How can a small helical protein cover exposed nonpolar side chains while also accommodating the charged groups around them? That is the problem posed by this largely helical site on the molecular chaperone DnaJ from Puniceicoccales, where phenylalanines, leucines and a tryptophan lie among basic and acidic residues.

The target sequence, possibly a single domain of the protein, is: MKKSQIFQTKVDEQPDNSLFRFSLGQALHEEGAASESIPHLQHCADSREDWMLPRILLGKALLQAGRPSEAKPILEKALNLAVEQHHDDPAGELRALIADL

The starting binder, 71 residues long, is: QSISAADAYLTILNIIFEEYPEHEELREVYEEMYRRYEEVVKRGASDRDVLNALERYIWRFLKLVERVRRQ

Computed backbone of the complex, before any changes:
Amino acid sequence: MKKSQIFQTKVDEQPDNSLFRFSLGQALHEEGAASESIPHLQHCADSREDWMLPRILLGKALLQAGRPSEAKPILEKALNLAVEQHHDDPAGELRALIADL
Amino acid sequence: QSISAADAYLTILNIIFEEYPEHEELREVYEEMYRRYEEVVKRGASDRDVLNALERYIWRFLKLVERVRRQ
């Protein structure tokens, strides 16, 4: 059984649980189905303004879905959060990713 | 009812870690993150500060899982 199927069941039981939404989005990314993660990661981003990691995954999922104009502002917000929160390694990756857009 | 972001990250890591119970490097990162969590909570840090402290460990853990799965 795929991890996404396990987390999908948990999301179906508790649709507003941001933990299960993030877990589902992360699992879909790993399974090569990143575009399917978009609504779940958007839920996470909407739930907390200061949550960096779902924004990184959301931006990447949008790039994989061929939606770079939507991805760019999300990745830029994630970079601002990484810098403000002193996450040097994610900030470096985000700078490189944004430079290629 | 919301679960704190810290509890969310720990739950995710537990589920992923159960797939690689014998992988020493993953165990070390997992245990280090648990120690950091306890340290930050004992200080009475805000939810934002707890989230920020744990996100670098989550990042490192997920990058390590990517590497392990490629092998």
């Amino acid at each position: 059984m795929k991890k996404s199927q396990i987390f999908q069941t948990k999301v179906d039981e508790q649709p507003d649980n941001s933990l299960f939404r993030f877990s589902l989005g992360q699992a879909l990314h790993e399974e090569g189905a990143a575009s399917e993660s978009i609504p779940h990661l958007q839920h996470c981003a909407d739930s907390r303004e200061d949550w960096m990691l779902p924004r990184i995954l959301l931006g990447k999922a949008l790039l994989q879905a061929g939606r770079p104009s939507e991805a760019k502002p999300i990745l830029e917000k994630a970079l601002n959060l990484a810098v403000e929160q002193h996450h040097d390694d994610p900030a470096g990756e985000l700078r490189a990713l944004i430079a290629d857009l | 009812q919301s679960i704190s972001a810290a509890d969310a990250y720990l739950t995710i890591l537990n589920i992923i870690f159960e797939e690689y119970p014998e992988h020493e490097e993953l165990r070390e990162v997992y245990e280090e993150m648990y120690r950091r969590y306890e340290e930050v909570v004992k200080r009475g840090a805000s939810d934002r500060d707890v989230l920020n402290a744990l996100e670098r460990y989550i990042w490192r853990f997920l990058k390590l899982v990517e590497r392990v799965r490629r092998q």

All structures and effects described here are predictions from a structural model, and none has been verified by measurement. Substitutions are always in the binder, and each variant is built from and compared with the reference, the best design so far.

Does the variant with Ile3Met and Glu55Gln improve predicted binding? No; it is neither better nor worse. In the binder's third helix, Gln55 keeps the glutamate's hydrogen bond to the backbone of target Leu53 and adds bonds to target Gln85 and the Met52 backbone. Binder loop position 3 loses only glancing contacts. The extra bonds bring no evident net benefit, and the starting design remains the reference.

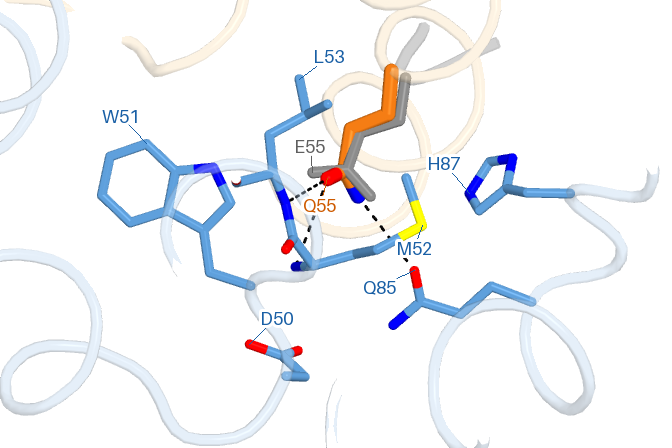
Glu55Gln near target Met52, Leu53 and Gln85, with the old side chain gray, the new one orange and target residues blue. Here and below, any dashes link polar atoms that lie close in one sampled model; the text counts only contacts that most of the models share.

Good or bad for predicted binding: Glu19Val, Glu55Gln and Lys63Gln? Very bad, and the binder can no longer be placed reliably. In the reference, binder Glu19 and Lys63 form salt bridges with target Lys3 and Glu93, respectively. Since Glu55Gln is tolerated in the previous variant, removing these pairs is the likelier cause.

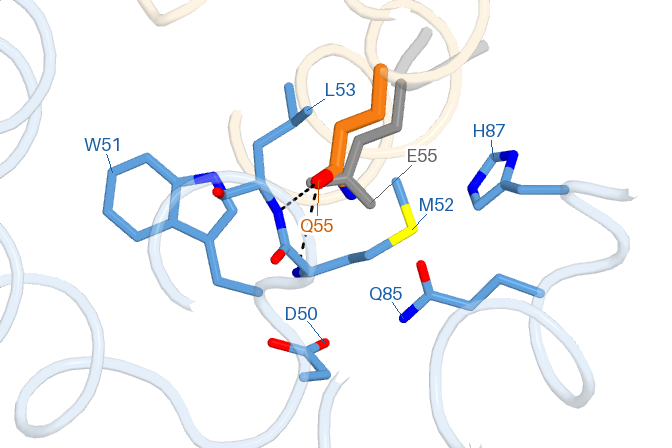
Glu55Gln beside target Trp51, Met52 and Leu53.

After Ala8Gly, Arg48Lys and Leu62Val, does predicted binding go down? Yes, sharply, leaving no trustworthy complex to inspect. Binder Ala8 originally rests on target Leu19, binder Arg48 pairs with target Asp50, and binder Leu62 lies against target Gln26. Smaller side chains may loosen the fit, and glycine may destabilize the first helix.

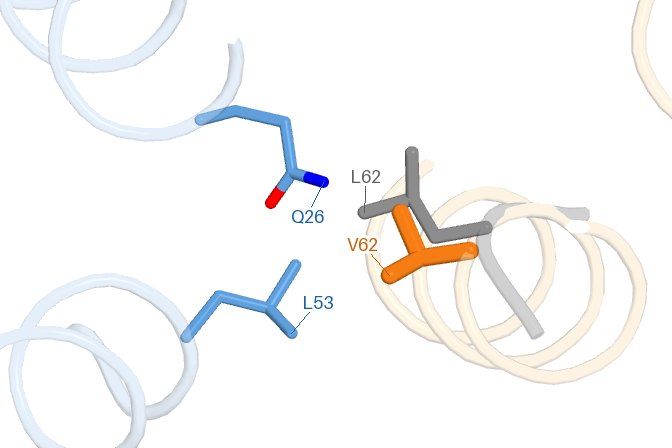
Leu62Val with target Gln26 and Leu53.

Are Leu51Glu and Asn52Tyr an improvement in modelled binding? No, a regression. In the third helix, position 51 trades packing against target Trp51 for a salt bridge with target Arg48. Binder Tyr52 still touches target Gln85 and adds a hydrogen bond to its backbone. The new polar contacts may not repay the loss of nonpolar packing.

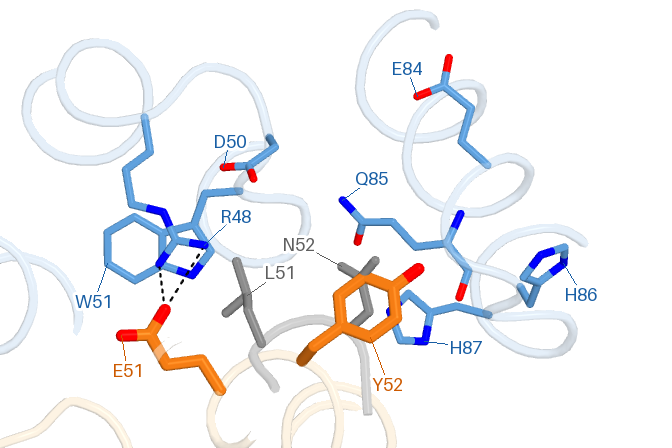
Leu51Glu and Asn52Tyr near target Arg48, Trp51 and Gln85.

Are Ile12Val and Ile16Met good or bad for expected binding? Good, and both enter the reference. In the first helix, Ile12 lies against target Phe22 and Ser23, whereas the smaller Val12 nestles among target Phe7, Leu19, Phe20 and Ser23. Binder position 16 only grazes the target before and after. Valine's fit is the plausible explanation, although the substitutions are not tested separately.

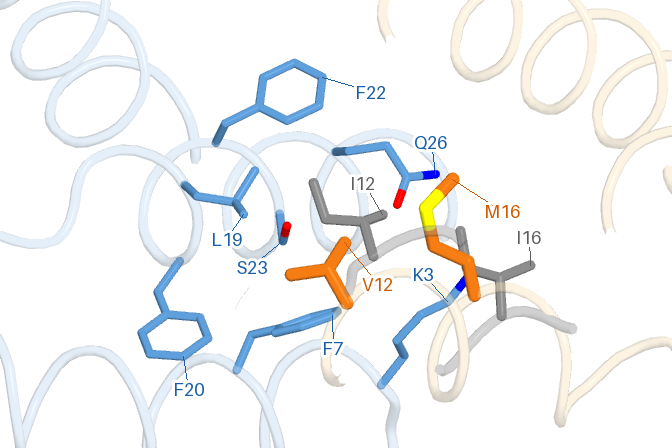
Ile12Val and Ile16Met with target Lys3, Phe7, Leu19, Phe20 and Ser23.

Does computed binding fall with Ala8Val, Leu51Lys and Glu66Lys? Yes, steeply. Binder position 8 moves from target Phe20 to Leu19 and Phe22, and position 51 leaves target Trp51 for Arg48 and Asp50. Binder Lys66 brings a positive charge close to target Lys60. The binder shifts and its Val12 loses target Phe7, perhaps through a mix of crowding and repulsion.

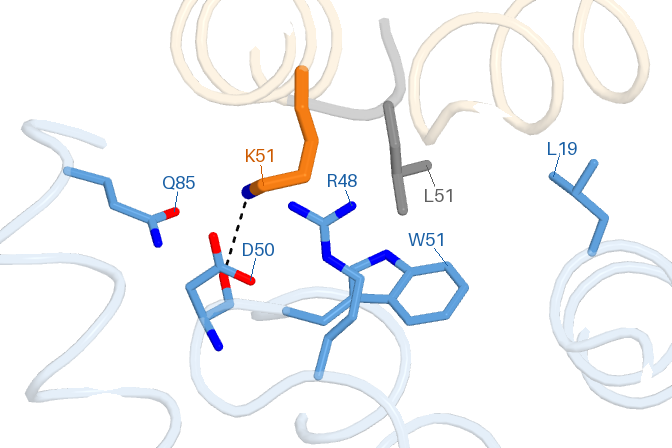
Leu51Lys beside target Arg48, Asp50 and Trp51.

Does the variant with Tyr9Lys, Val12Ile and Ile58Leu improve predicted binding? No, it is a large regression. Binder Leu58 keeps target Leu53 but loses Phe22, while positions 9 and 12 lose their hold on the patch around target Leu19 as the binder moves. Isoleucine at 12 does make contact in the starting design, so replacing an aromatic ring with charged lysine may be part of the trouble.

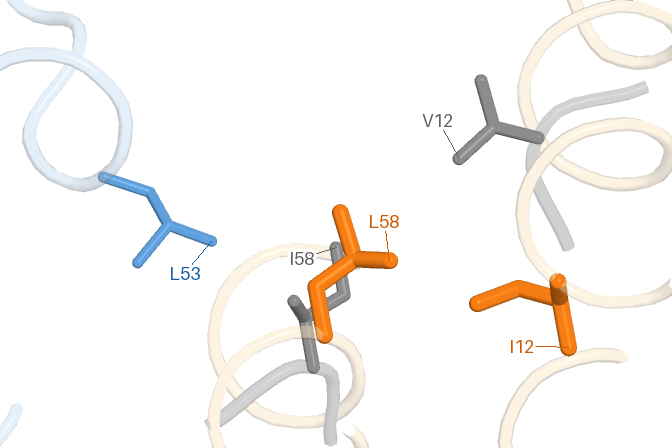
Val12Ile and Ile58Leu with target Leu53, the old binder superimposed on the new pose.

Good or bad for modelled binding: Leu10Ile, Arg36Ala and Leu51Phe? Good, and all three are carried forward. Binder positions 10 and 36, in the first and second helices, make no lasting target contact in either form. Binder Phe51 lies against target Arg48, whereas the leucine touches target Trp51. An aromatic ring suits arginine's flat, charged end, which may help, but effects within the binder cannot be excluded.

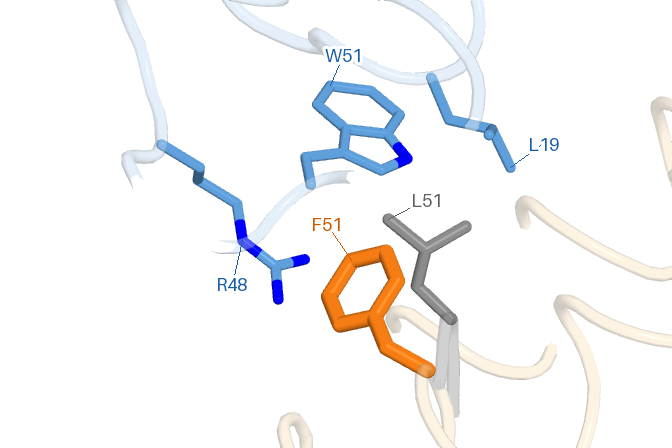
Leu51Phe among target Leu19, Arg48 and Trp51.

After Tyr9Thr and Glu55Leu, is binding expected to weaken? Yes, greatly, and no dependable arrangement emerges. In the reference, binder Tyr9 covers target Leu19, and binder Glu55 hydrogen-bonds to target Trp51 while touching Leu53. Threonine has less reach and a leucine side chain cannot hydrogen-bond, so either could be responsible.

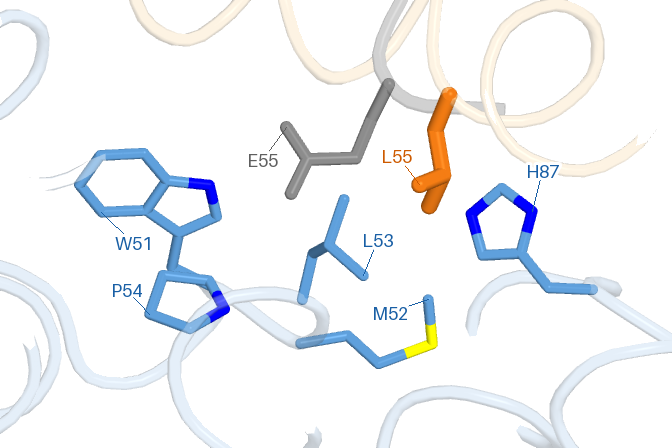
Glu55Leu near target Trp51, Met52 and Leu53.

Do Ile58Val and Arg60Lys improve computed binding? No, they worsen it. Both sit in the third helix, where position 58 touches target Leu53 before and after, and position 60 has no stable partner on the target. Valine may fill the space less well, but the contacts offer no clear explanation.

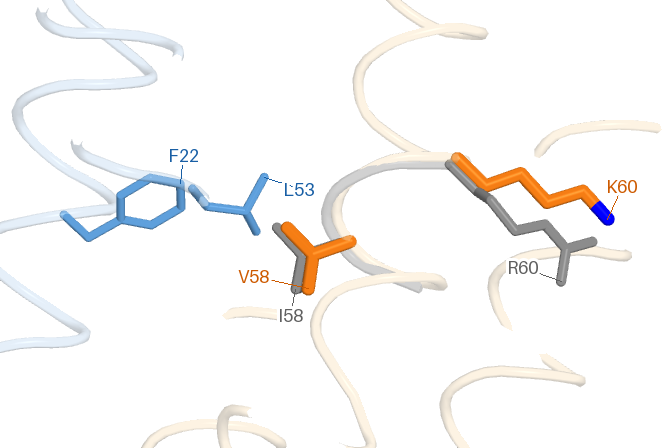
Ile58Val and Arg60Lys with target Phe22 and Leu53.

Is combining Ala8Glu, Tyr9Phe and Tyr20Phe good or bad for predicted binding? Bad. Binder Glu8 turns light contacts into a hydrogen bond with target Asn17 and packing against Phe20. Binder Phe9 retains target Leu19, and loop position 20 stops brushing target Glu30. However, binder Ile3 and Thr11 lose target Phe20, suggesting that the longer residue at 8 displaces its neighbors.

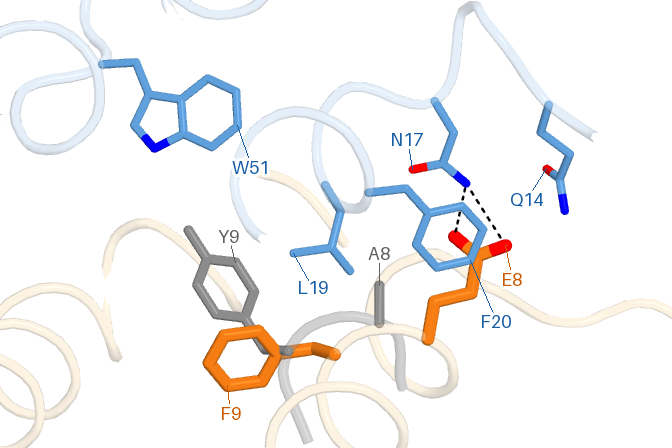
Ala8Glu and Tyr9Phe near target Asn17, Leu19 and Phe20.

Does modelled binding drop after Ala8Met, Glu19Gln and Glu28Arg? Yes, by a wide margin. Binder Met8 reaches target Leu19 and Trp51, binder Gln19 touches target Lys3 without the former salt bridge, and position 28 stays off the interface. The binder shifts and gives up contacts with target Phe7 and Phe20, possibly to accommodate the methionine.

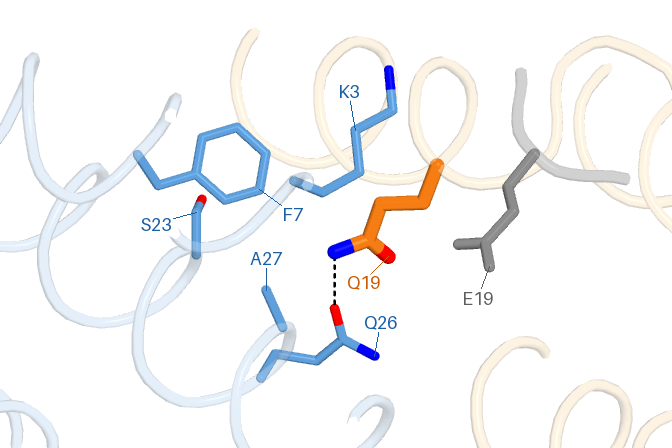
Glu19Gln with target Lys3, Phe7 and Gln26.

Does the variant with Ala5Pro, Glu19Gln and Arg48Ser improve expected binding? No, it is a regression. Binder Pro5 gains only a faint contact with target Leu19. The other substitutions remove salt bridges to target Lys3 and Asp50, and binder Arg69 also loses its bridge to target Glu30. Weaker charge pairing is a reasonable interpretation.

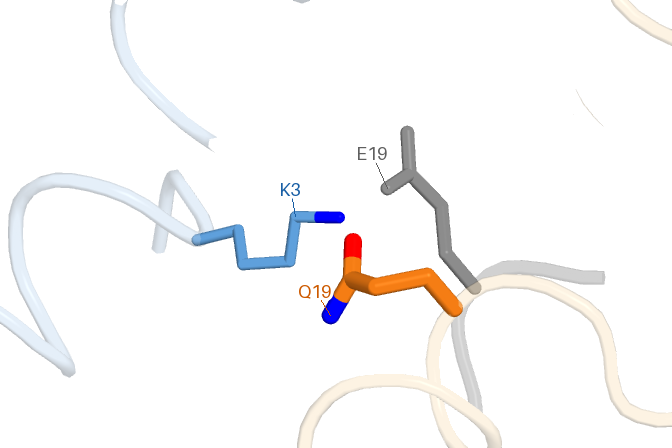
Glu19Gln beside target Lys3.

Good or bad for computed binding: Ala8Met and Met16Ile? Very bad. Binder position 16 remains marginal, while Met8 presses on target Leu19 and Phe20, which alanine only skims. Binder Ile3 and Thr11 again lose target Phe20, and binder Ile15 loses target Ile6. Bulk at 8 seems to cost more packing than it supplies.

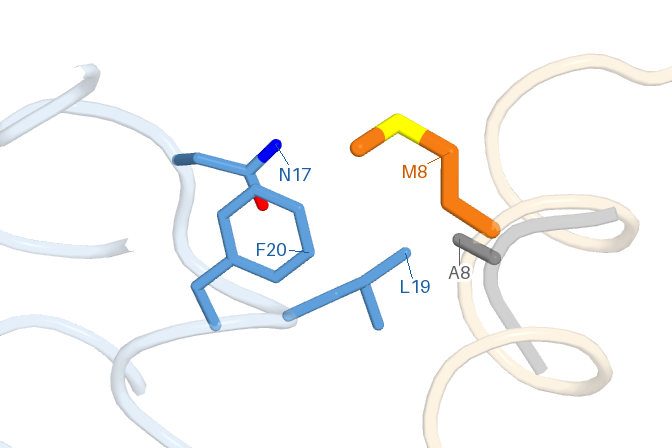
Ala8Met near target Asn17, Leu19 and Phe20.

With Ala8Met, Met16Ile and Arg69Asp, does predicted binding decline? Yes, severely. The binder settles differently, with Met8 against target Leu19 and Trp51, position 16 disengaged, and its Ile3 and Thr11 parted from target Phe20. In the third helix, Asp69 replaces a salt bridge to target Glu30 with a like charge, which is probably repulsive.

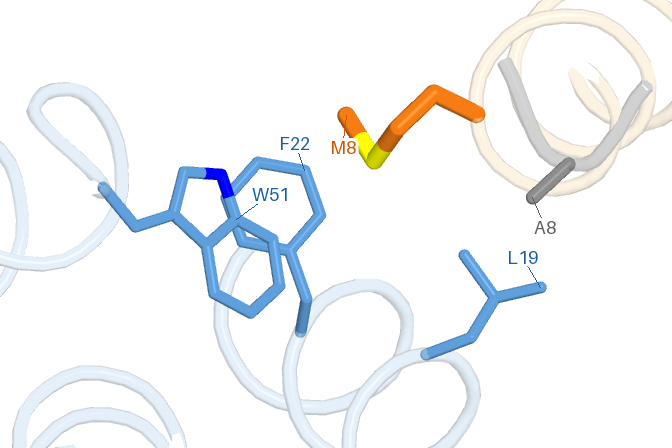
Ala8Met with target Leu19, Phe22 and Trp51, the old binder superimposed on the new pose.

Are Glu19Gln and Arg69Asp an improvement in modelled binding? No, a large regression. Binder Gln19 merely brushes target Lys3 and Ile6, and binder Asp69 faces the negative target Glu30, so both original salt bridges are gone. With binder Ala8 unchanged, this suggests that charge matching matters in its own right.

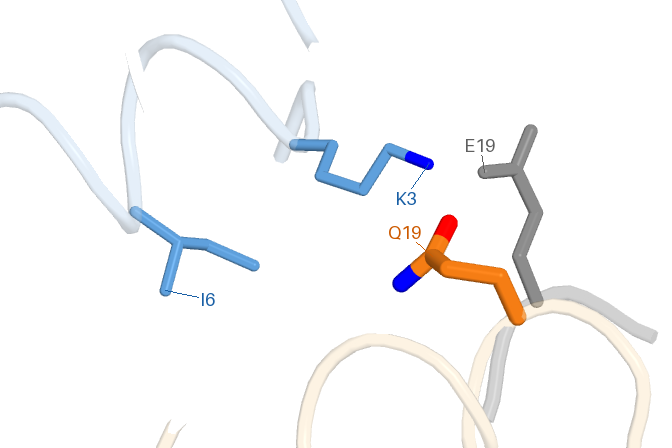
Glu19Gln beside target Lys3 and Ile6.

The best design carries Leu10Ile, Ile12Val, Ile16Met, Arg36Ala and Leu51Phe. It is predicted to bind far better than the starting design, and its interface is modelled with confidence.

Its sequence is: QSISAADAYITVLNIMFEEYPEHEELREVYEEMYRAYEEVVKRGASDRDVFNALERYIWRFLKLVERVRRQ

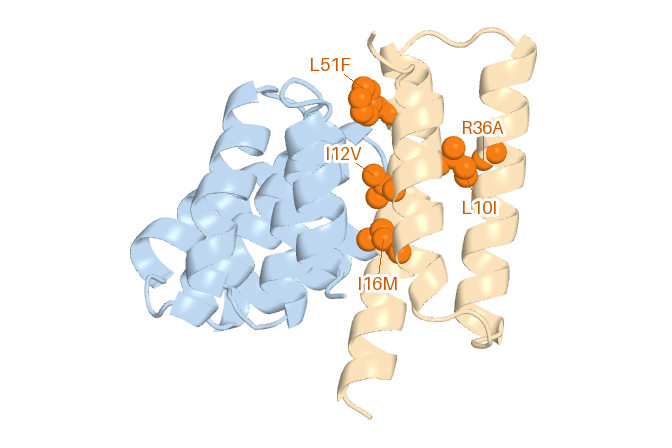
The final complex, with the target pale blue, the binder pale orange and side chains that differ from the start as orange spheres.

The predictions favor a binder that covers the nonpolar surface with its first and third helices. On the first, compact Val12 fits among target Phe7, Leu19 and Phe20, Tyr9 covers target Leu19, and Ile15 meets target Ile6, Phe7 and Lys10. Binder Ile3 and Thr11 share target Phe20. On the third, Phe51 rests against target Arg48, Glu55 hydrogen-bonds to target Trp51, and Ile58 meets target Leu53. Bulky binder Trp59 spans target Leu53, Ile56, Pro90 and Glu93, though it is never varied, and binder Leu62 covers target Phe22 and Gln26.

Around this core, the predictions favor complementary charges: acidic binder residues at 19 and 66 for target Lys3 and Lys60, and basic ones at 48, 63 and 69 for target Asp50, Glu93 and Glu30. Because every variant combines substitutions, preferences at single positions remain inferences. Within that limit, the predictions argue against replacing Ala8, putting a charge at 51, or neutralizing or reversing the paired charges, even when the new side chain gains contacts of its own.